The target is alkylmercury lyase from Chloroflexota.

Target sequence: MNDTLLWQTRTFVYSHFADTTHPPSVDETAAHFNITTNEASGLYKELHNRHAFFLEPETLTIRMANPFSGIPTDFKVHANGKTYFANCAWDMLGIPAALHCDAVIDAVCTESNETVKLEVKNGNIYALGGVPAAEDGDGSSLLVHFPLPFARWYDDLVFT

Starting minibinder sequence: MKYLKEIYEYFKDMAIKMGFEDDPEFIRITTELDKMSEKLDDNMSREEVFDYIDLLHQLMDLMN

Backbone model:
């Protein structure tokens, strides 16, 4: 296995995820590098074995490439006019960090089944729904709410 | 972004409280995360943030 092409493939997968919200298929990766689908499948299997992402064995589809989910989850991240799915509560903050952008996050609390909204704005986290952070309407009171309800969320949203 | 460092410190503290502070994998993971955390915010490339998240997941996996 060519280690240079292996790491280029990892970079492509993550960039494709970031740019489109979806993982590239084996066919898309093969076309990108001008290699056979068997070669691209081998690269995917090796990256899975090295824990770079999680691959569905029968279909060779990328189910998870942290922080991104290849399938819908209860952790939706709206950024750059796109909707991403995160794998866990912590990954929903990792997506806007990696994209260097603002985001609106819709998560579902497993314990209460309520939607909780967060905003990432200028590198700060604000609660928009369920638990508003507003004081007397001054926007400055919305600067940081990490990690006030987040630790409780963690117990509810991650570790199935 | 500074909130990634706060997430890391939360998990690091949890792992120490669970008794992992002398585990060789804990030491390897946190040594690298500590080094990367000196560079947080807009100075990290997108690829560096992905690497940081991967190490953070390794730390979480250690506690499982």
């Amino acid at each position: 296995m060519n280690d240079t092409l292996l790491w280029q493939t990892r970079t492509f997968v993550y960039s494709h995820f970031a740019d489109t919200t979806h993982p590239p298929s084996v066919d898309e990766t093969a076309a990108h590098f001008n290699i056979t689908t068997n070669e691209a499948s081998g690269l995917y299997k090796e990256l899975h074995n090295r824990h770079a992402f999680f691959l569905e064995p029968e279909t060779l589809t990328i189910r998870m490439a942290n922080p991104f989910s290849g399938i819908p989850t209860d952790f939706k991240v709206h950024a750059n006019g796109k909707t991403y799915f995160a794998n866990c509560a912590w990954d929903m903050l990792g997506i806007p960090a990696a994209l260097h952008c603002d985001a609106v996050i819709d998560a579902v609390c497993t314990e209460s089944n309520e939607t909780v909204k967060l905003e990432v704005k200028n590198g700060n986290i604000y609660a928009l729904g369920g638990v508003p952070a507003a004081e007397d309407g001054d926007g400055s009171s919305l600067l940081v709410h990490f990690p006030l309800p987040f630790a409780r969320w963690y117990d509810d949203l991650v570790f199935t | 972004m500074k909130y990634l460092k706060e997430i890391y410190e939360y998990f690091k503290d949890m792992a120490i409280k669970m008794g992992f502070e002398d585990d060789p994998e804990f030491i390897r993971i946190t040594t690298e995360l500590d080094k990367m955390s000196e560079k947080l915010d807009d100075n990290m490339s997108r690829e560096e943030v992905f690497d940081y998240i991967d190490l953070l997941h390794q730390l979480m996996d250690l506690m499982n």

All structures and outcomes here are computed predictions, and none has been checked by experiment.

## Variant 1: E6L+Y10H+E47M

E6L+Y10H+E47M gave a predicted improvement on the starting binder. In binder helix 3, E47 had only grazed target T11, whereas M47 packed against both T11 and Y14, whose methyl group and ring plausibly suit a nonpolar side chain. In helix 1, L6 gained a contact with target D138, while position 10 had no steady partner before or after. Binder L4 also picked up target G94. The individual contributions could not be separated, and all three mutations were kept in the template, meaning the best design so far.

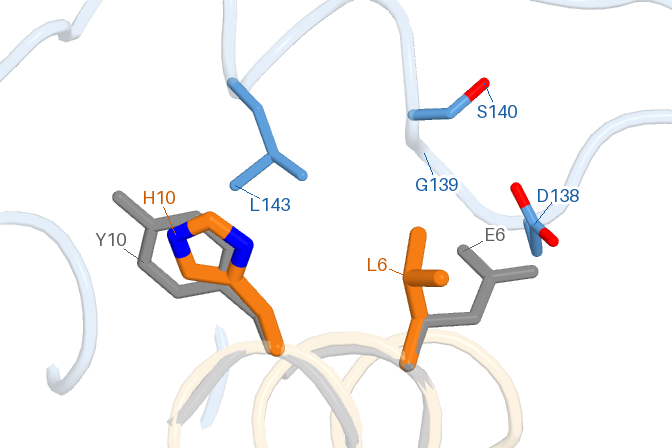
E6L and Y10H near target D138, G139, S140 and L143, with the old binder laid onto the new pose (old side chains gray, new ones orange, target residues blue). Only one of the repeated predictions is pictured each time, with dashes for its possible hydrogen bonds; the text counts only contacts that most of the models share.

## Variant 2: I53R+M60F

I53R+M60F, when placed in the template, shifted predicted binding very unfavorably. In binder helix 3, I53 had rested on target N66, P67 and G94, and M60 on target F150. The variant could not be placed reliably, so its contacts are unknown. A long, charged arginine may fit poorly where a compact isoleucine sat, though M60F could share the blame. Neither was kept.

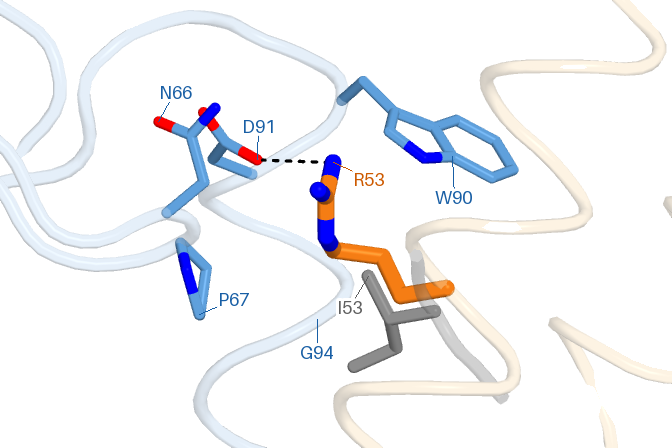
I53R with target N66, P67, W90, D91 and G94.

## Variant 3: Y3F+R46K

With Y3F+R46K, predicted binding went down. Binder loop residue Y3 had hydrogen-bonded to the backbone of target L93 and A97. Lacking the hydroxyl, F3 lost those bonds and packed against a partly different patch, including target W90 and L142. In helix 3, K46 retained target A98 but lost arginine's contact with A18 and salt bridge to D19. Both conservative mutations thus removed polar interactions, which a new hydrogen bond from binder K2 to target N124 apparently did not offset. The template stayed.

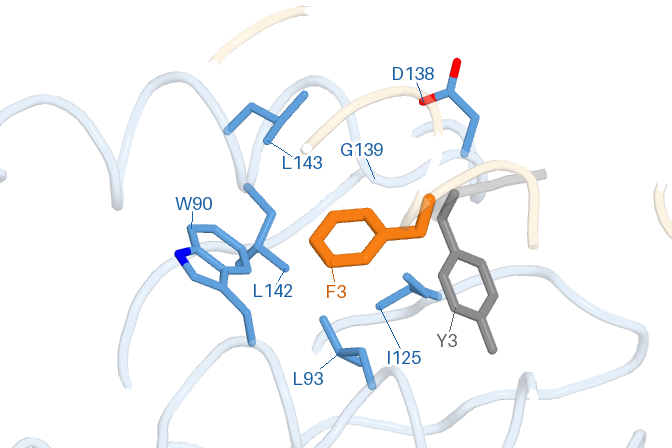
Y3F with target W90, L93, I125 and L142 among its neighbors.

## Variant 4: R46H+M47P

R46H+M47P was a large predicted regression from the template and was dropped. Binder H46 hydrogen-bonded to the backbone of target A98 and touched H100, but the salt bridge to target D19 was gone. P47 gave up methionine's packing on target T11 and Y14, and the binder's pose shifted. Losing two adjacent anchors is a likely cause, and proline may also have disturbed the start of helix 3.

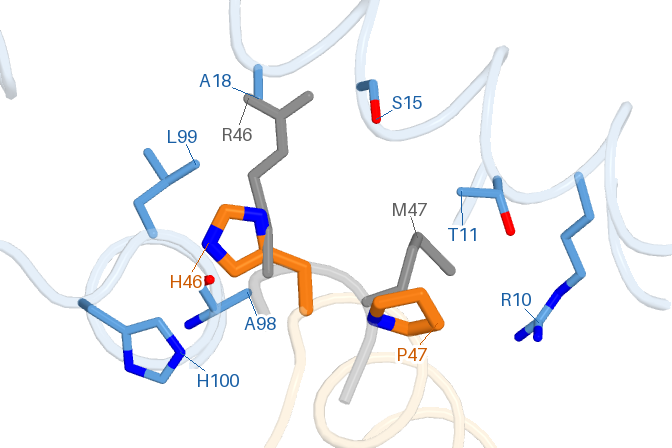
R46H and M47P with target residues including T11, A18, A98 and H100.

## Variant 5: L4M+D51N

Placing L4M+D51N in the template shifted predicted binding favorably. In binder helix 1, M4 kept leucine's contacts with target G94 and A97 and added L93, perhaps because an unbranched, flexible chain settles more easily against that helix. In helix 3, N51 replaced the salt bridge to target R10 with a hydrogen bond, suggesting that a charge was not required there. Either mutation could account for the gain, and both were carried forward.

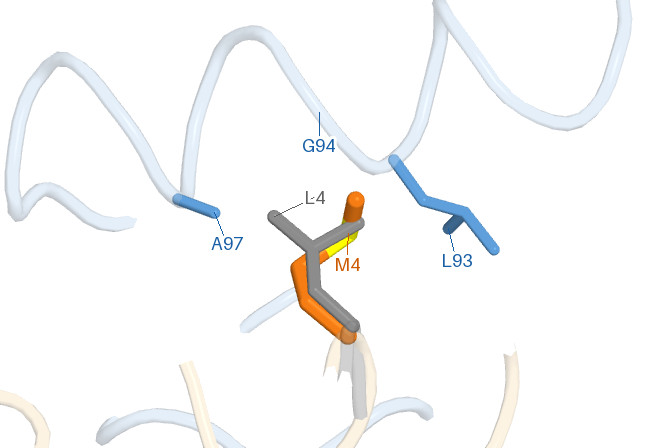
L4M beside target L93, G94 and A97.

## Variant 6: S45H+M60Y+N64R

Predicted binding fell with S45H+M60Y+N64R, so the template was retained. In the binder's loops, H45 lost serine's faint contact with target H100, and position 64 remained without a steady partner. In helix 3, Y60 packed on target P147, where M60 had brushed W90. Elsewhere, binder R46 lost target A18, while gains included a hydrogen bond from binder H57 to target N66. These contacts do not clearly explain the decline.

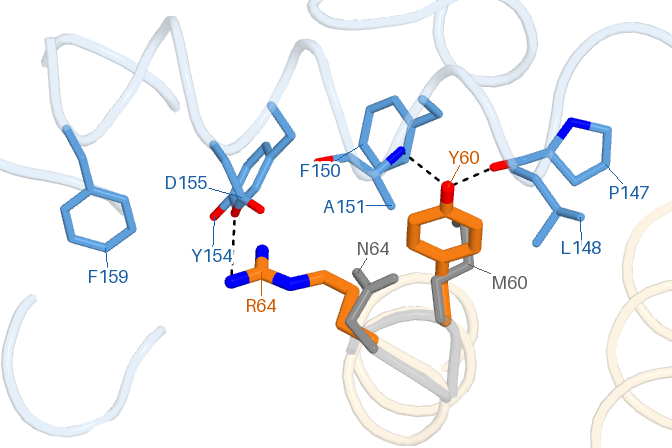
M60Y and N64R with target residues including P147, F150 and Y154.

## Variant 7: M4Q+D61V

M4Q+D61V came out as a predicted regression and was not kept. Binder Q4 exchanged methionine's packing on target L93, G94 and A97 for a hydrogen bond to the L93 backbone. Next door, binder Y3 lost its bonds to the backbone of target L93 and A97 and bonded to that of I125 instead. A polar residue here may have cost packing and unsettled the tyrosine. Position 61, in helix 3, had no steady contact in either form.

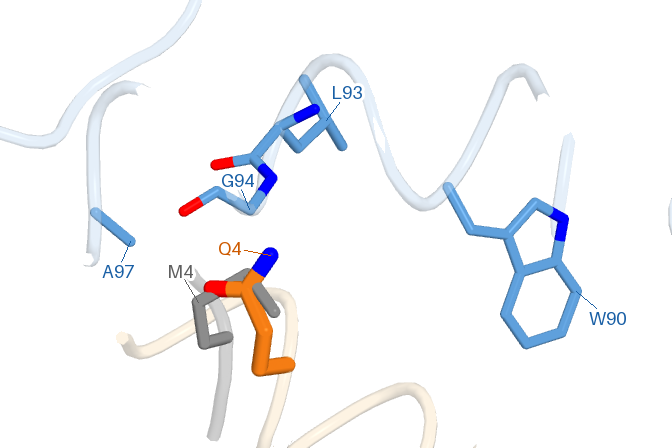
M4Q beside target W90, L93, G94 and A97.

## Variant 8: M4F+D61E

M4F+D61E, once in the template, shifted predicted binding sharply for the worse. Binder F4 touched the same target residues as methionine had (L93, G94 and A97), and E61, like D61, had no steady partner. The contacts alone do not explain so large a loss. One possibility is that a rigid ring fits badly so close to the target helix. Both mutations were discarded.

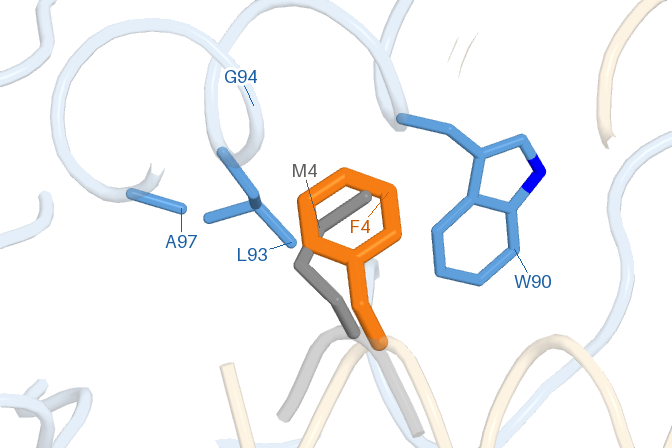
M4F beside target W90, L93, G94 and A97.

## Variant 9: V49Y+I53D

With V49Y+I53D, both in binder helix 3, modelled binding went down. Y49 kept valine's contacts with target A97 and A98 and added H100. D53 held on to target P67 but lost N66 and G94, and brought its negative charge close to target D91. That repulsion and the lost packing probably outweighed the extra contacts, including new ones from binder M1. The template was unchanged.

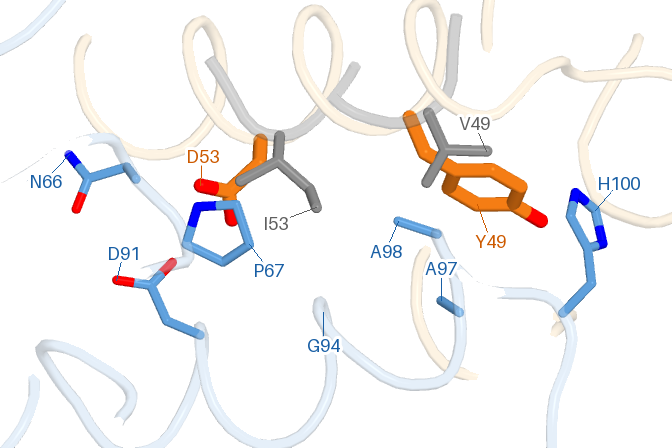
V49Y and I53D with target N66, P67, D91, G94, A97, A98 and H100.

## Variant 10: I7M+H57S

I7M+H57S was a predicted step back from the template. In binder helix 1, M7 kept target W90 and added L93. In helix 3, H57 had packed on target N66 and D91 and hydrogen-bonded to D91, whereas S57 made only a hydrogen bond to N66. Serine is probably too small to supply both packing and polar contact as histidine did, although its effect was not isolated. Neither mutation was kept.

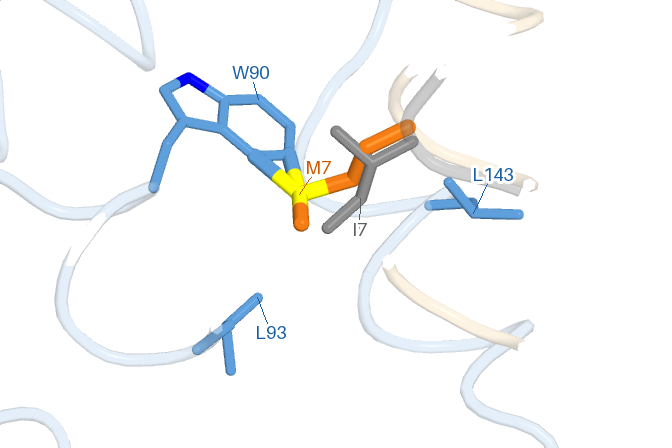
I7M with target W90, L93 and L143.

## Variant 11: D41E+L56I

D41E+L56I, when placed in the template, moved predicted binding in a favorable direction. Binder loop position 41 only grazed target H100 before and after, and position 56 in helix 3 had no steady target contact either way. The one gain was elsewhere, between binder I7 and target L93. Direct contacts do not explain the result, though a subtle change in how the binder's helices sit together might. Both mutations joined the template.

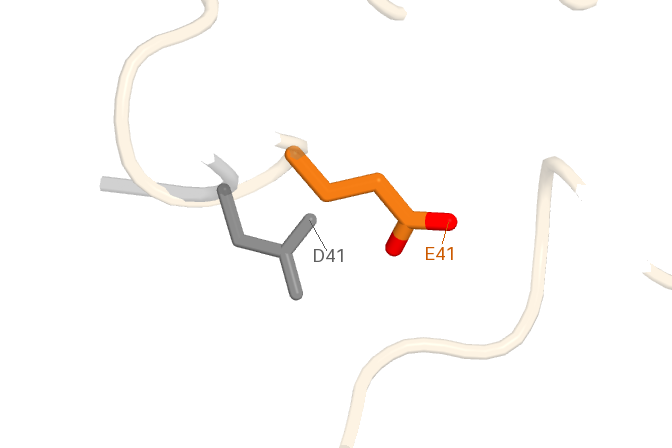
D41E, with no target residue close enough to be drawn.

## Variant 12: F11Y+R46K+F50L

Predicted binding dropped steeply with F11Y+R46K+F50L, and the template stayed. In binder helix 1, Y11 kept target W90 and added a hydrogen bond to Y154. In helix 3, K46 traded target A18, A98 and the D19 salt bridge for contact with H100. The smaller L50 retained target Y14 and A98 but no longer reached P67 or F68. The pose shifted, and binder M47 lost target Y14. A weakened helix 3 face seems the likeliest cause, with lysine again failing to reproduce arginine's salt bridge.

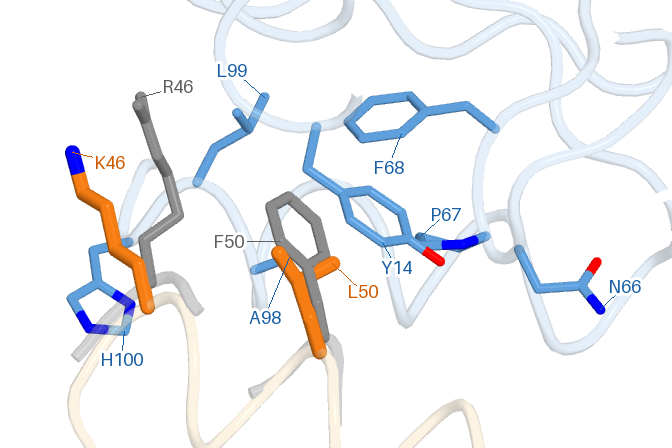
F50L and R46K with target residues including Y14, P67, F68, A98 and H100.

## Variant 13: M47E+M60Q

M47E+M60Q, both in binder helix 3, gave a predicted regression and was set aside. The restored E47 hydrogen-bonded to target T11 but lost methionine's packing on T11 and Y14. Q60 packed on and hydrogen-bonded to target W90, which M60 had only skimmed, while binder H57 lost its packing on target D91. The result fits a preference for nonpolar packing at position 47, although Q60 may also have contributed.

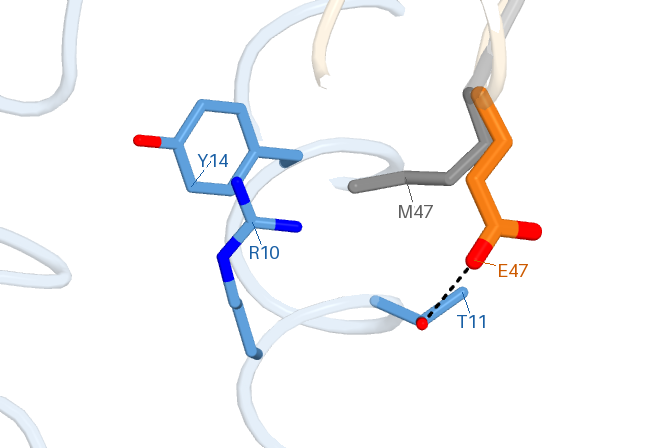
M47E beside target R10, T11 and Y14.

## Variant 14: M4W+D42Y

Putting M4W+D42Y into the template shifted predicted binding strongly downward. Binder M4 had been lying against target G94 and A97. W4 kept G94, lost A97, and reached W90 and L93, with a hydrogen bond to the L93 backbone. Binder I7 meanwhile lost target L93, suggesting that the bulky indole crowded its neighbor. In the binder loop, Y42 lost aspartate's marginal contact with target H100. Neither mutation was retained.

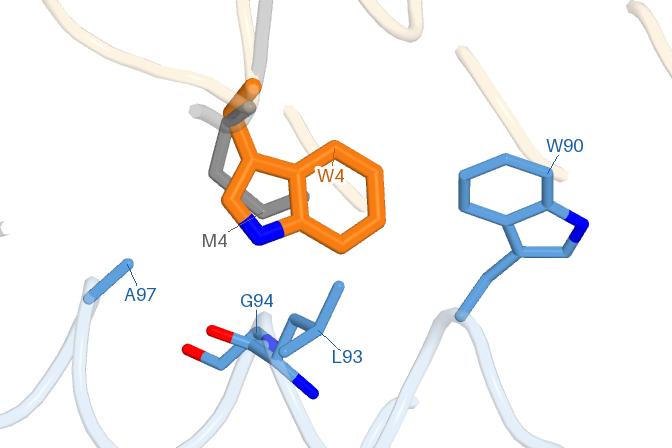
M4W beside target W90, L93, G94 and A97.

## Variant 15: M4T+H57N

With M4T+H57N, computed binding went far down. Binder T4 touched target W90 in place of G94 and A97. N57 kept a hydrogen bond to target D91 but lost histidine's bond to N66 and its packing on both. The pose moved, separating binder I7 from target L93 and binder F11 from target W90. The shorter side chains may have been unable to hold helices 1 and 3 in place. The template stood.

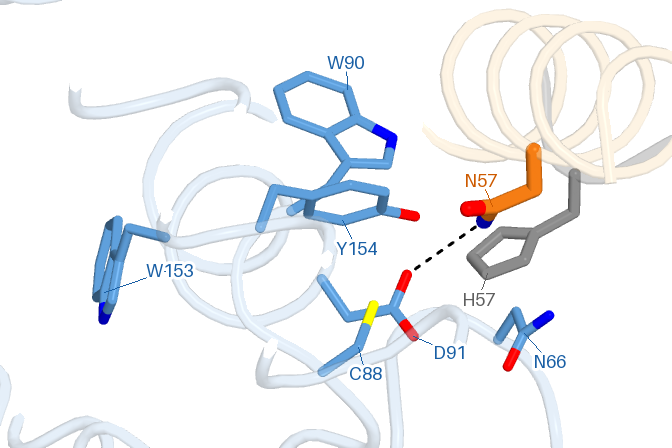
H57N with target N66, C88, W90, D91, W153 and Y154.

## Variant 16: Y3R+M4F+F11E

Y3R+M4F+F11E was a major predicted regression and was rejected. Of tyrosine's target partners, binder R3 kept only I125, losing the backbone hydrogen bond to L93 as well. F4 sat on target W90, L93 and G94 but left A97, and E11 lost phenylalanine's packing on target W90. The pose shifted, and binder D54 formed a salt bridge with target R10. Putting charges in place of two aromatics on a largely nonpolar surface probably hurt, and F4 may have added to the damage.

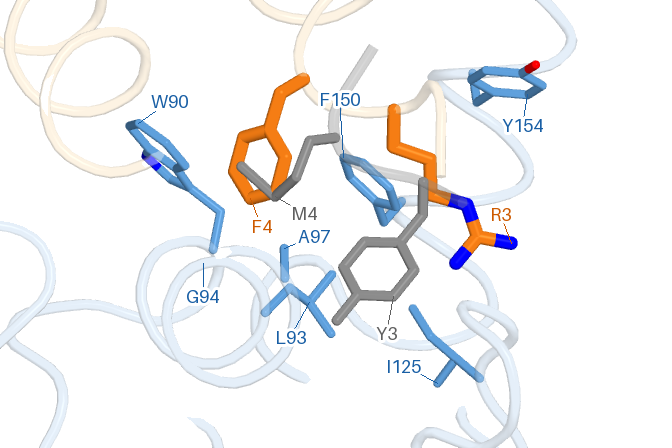
Y3R and M4F with target residues including W90, L93, G94, A97 and I125.

## Variant 17: F50R+D54G+N64L

F50R+D54G+N64L, when placed in the template, shifted predicted binding very unfavorably and left no reliable pose to inspect. Binder F50 had packed against target Y14, P67, F68 and A98, a patch unlikely to welcome arginine's charge. Binder D54 had only brushed target R10 and H51, but glycine could destabilize helix 3. The binder's terminal N64 had no steady contact to lose. None of the three was kept.

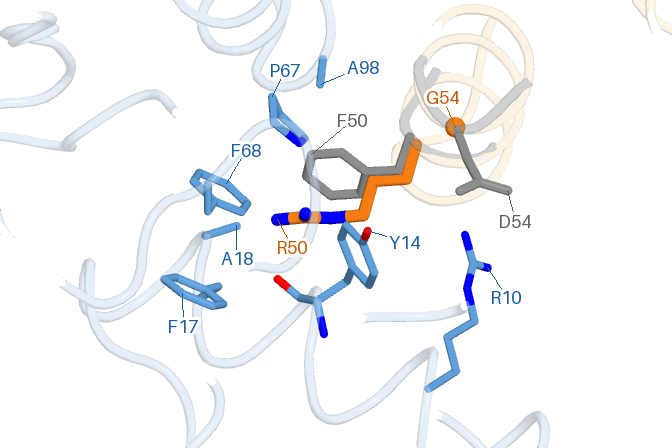
F50R and D54G, with the variant laid onto the earlier design's pose, near target residues including R10, Y14, P67, F68 and A98.

## What the predictions favor

The best design was variant 11, carrying E6L+Y10H+E47M, L4M+D51N and D41E+L56I. It was predicted to be far better than the starting binder, and its interface was modelled with confidence.

Final sequence: MKYMKLIYEHFKDMAIKMGFEDDPEFIRITTELDKMSEKLEDNMSRMEVFNYIDLIHQLMDLMN

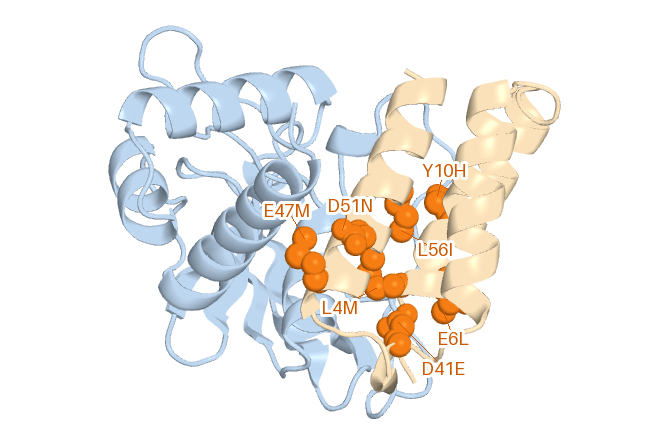
The final complex, with the target pale blue, the binder pale orange and side chains that differ from the start as orange spheres.

Because mutations always came in groups, preferences at single positions are inferences. Near the binder's N-terminus, the predictions favor tyrosine at 3, which bonds to the target L93 backbone and packs toward V120 and I125. They favor flexible methionine at 4 against target G94 and A97, and nonpolar I7 and F11 on target W90, joined there by binder H10.

The backbone of binder M44 hydrogen-bonds to target H100. Along helix 3, the favored residues are arginine at 46 for target D19, methionine at 47 for target T11 and Y14, and phenylalanine at 50 for the target's Y14, P67, F68 and A98 patch. Compact nonpolar residues suit 49 and 53. Neutral asparagine at 51 suffices for target R10, and histidine at 57 both packs on and hydrogen-bonds to target N66 and D91.

The predictions argue against aromatic or polar residues at binder position 4, charges at 3, 11, 47, 50 or 53, replacing R46 even with lysine, and shrinking F50 or H57. Many poorer variants gained contacts elsewhere, so the predictions favor preserving this central fit over reaching for new partners.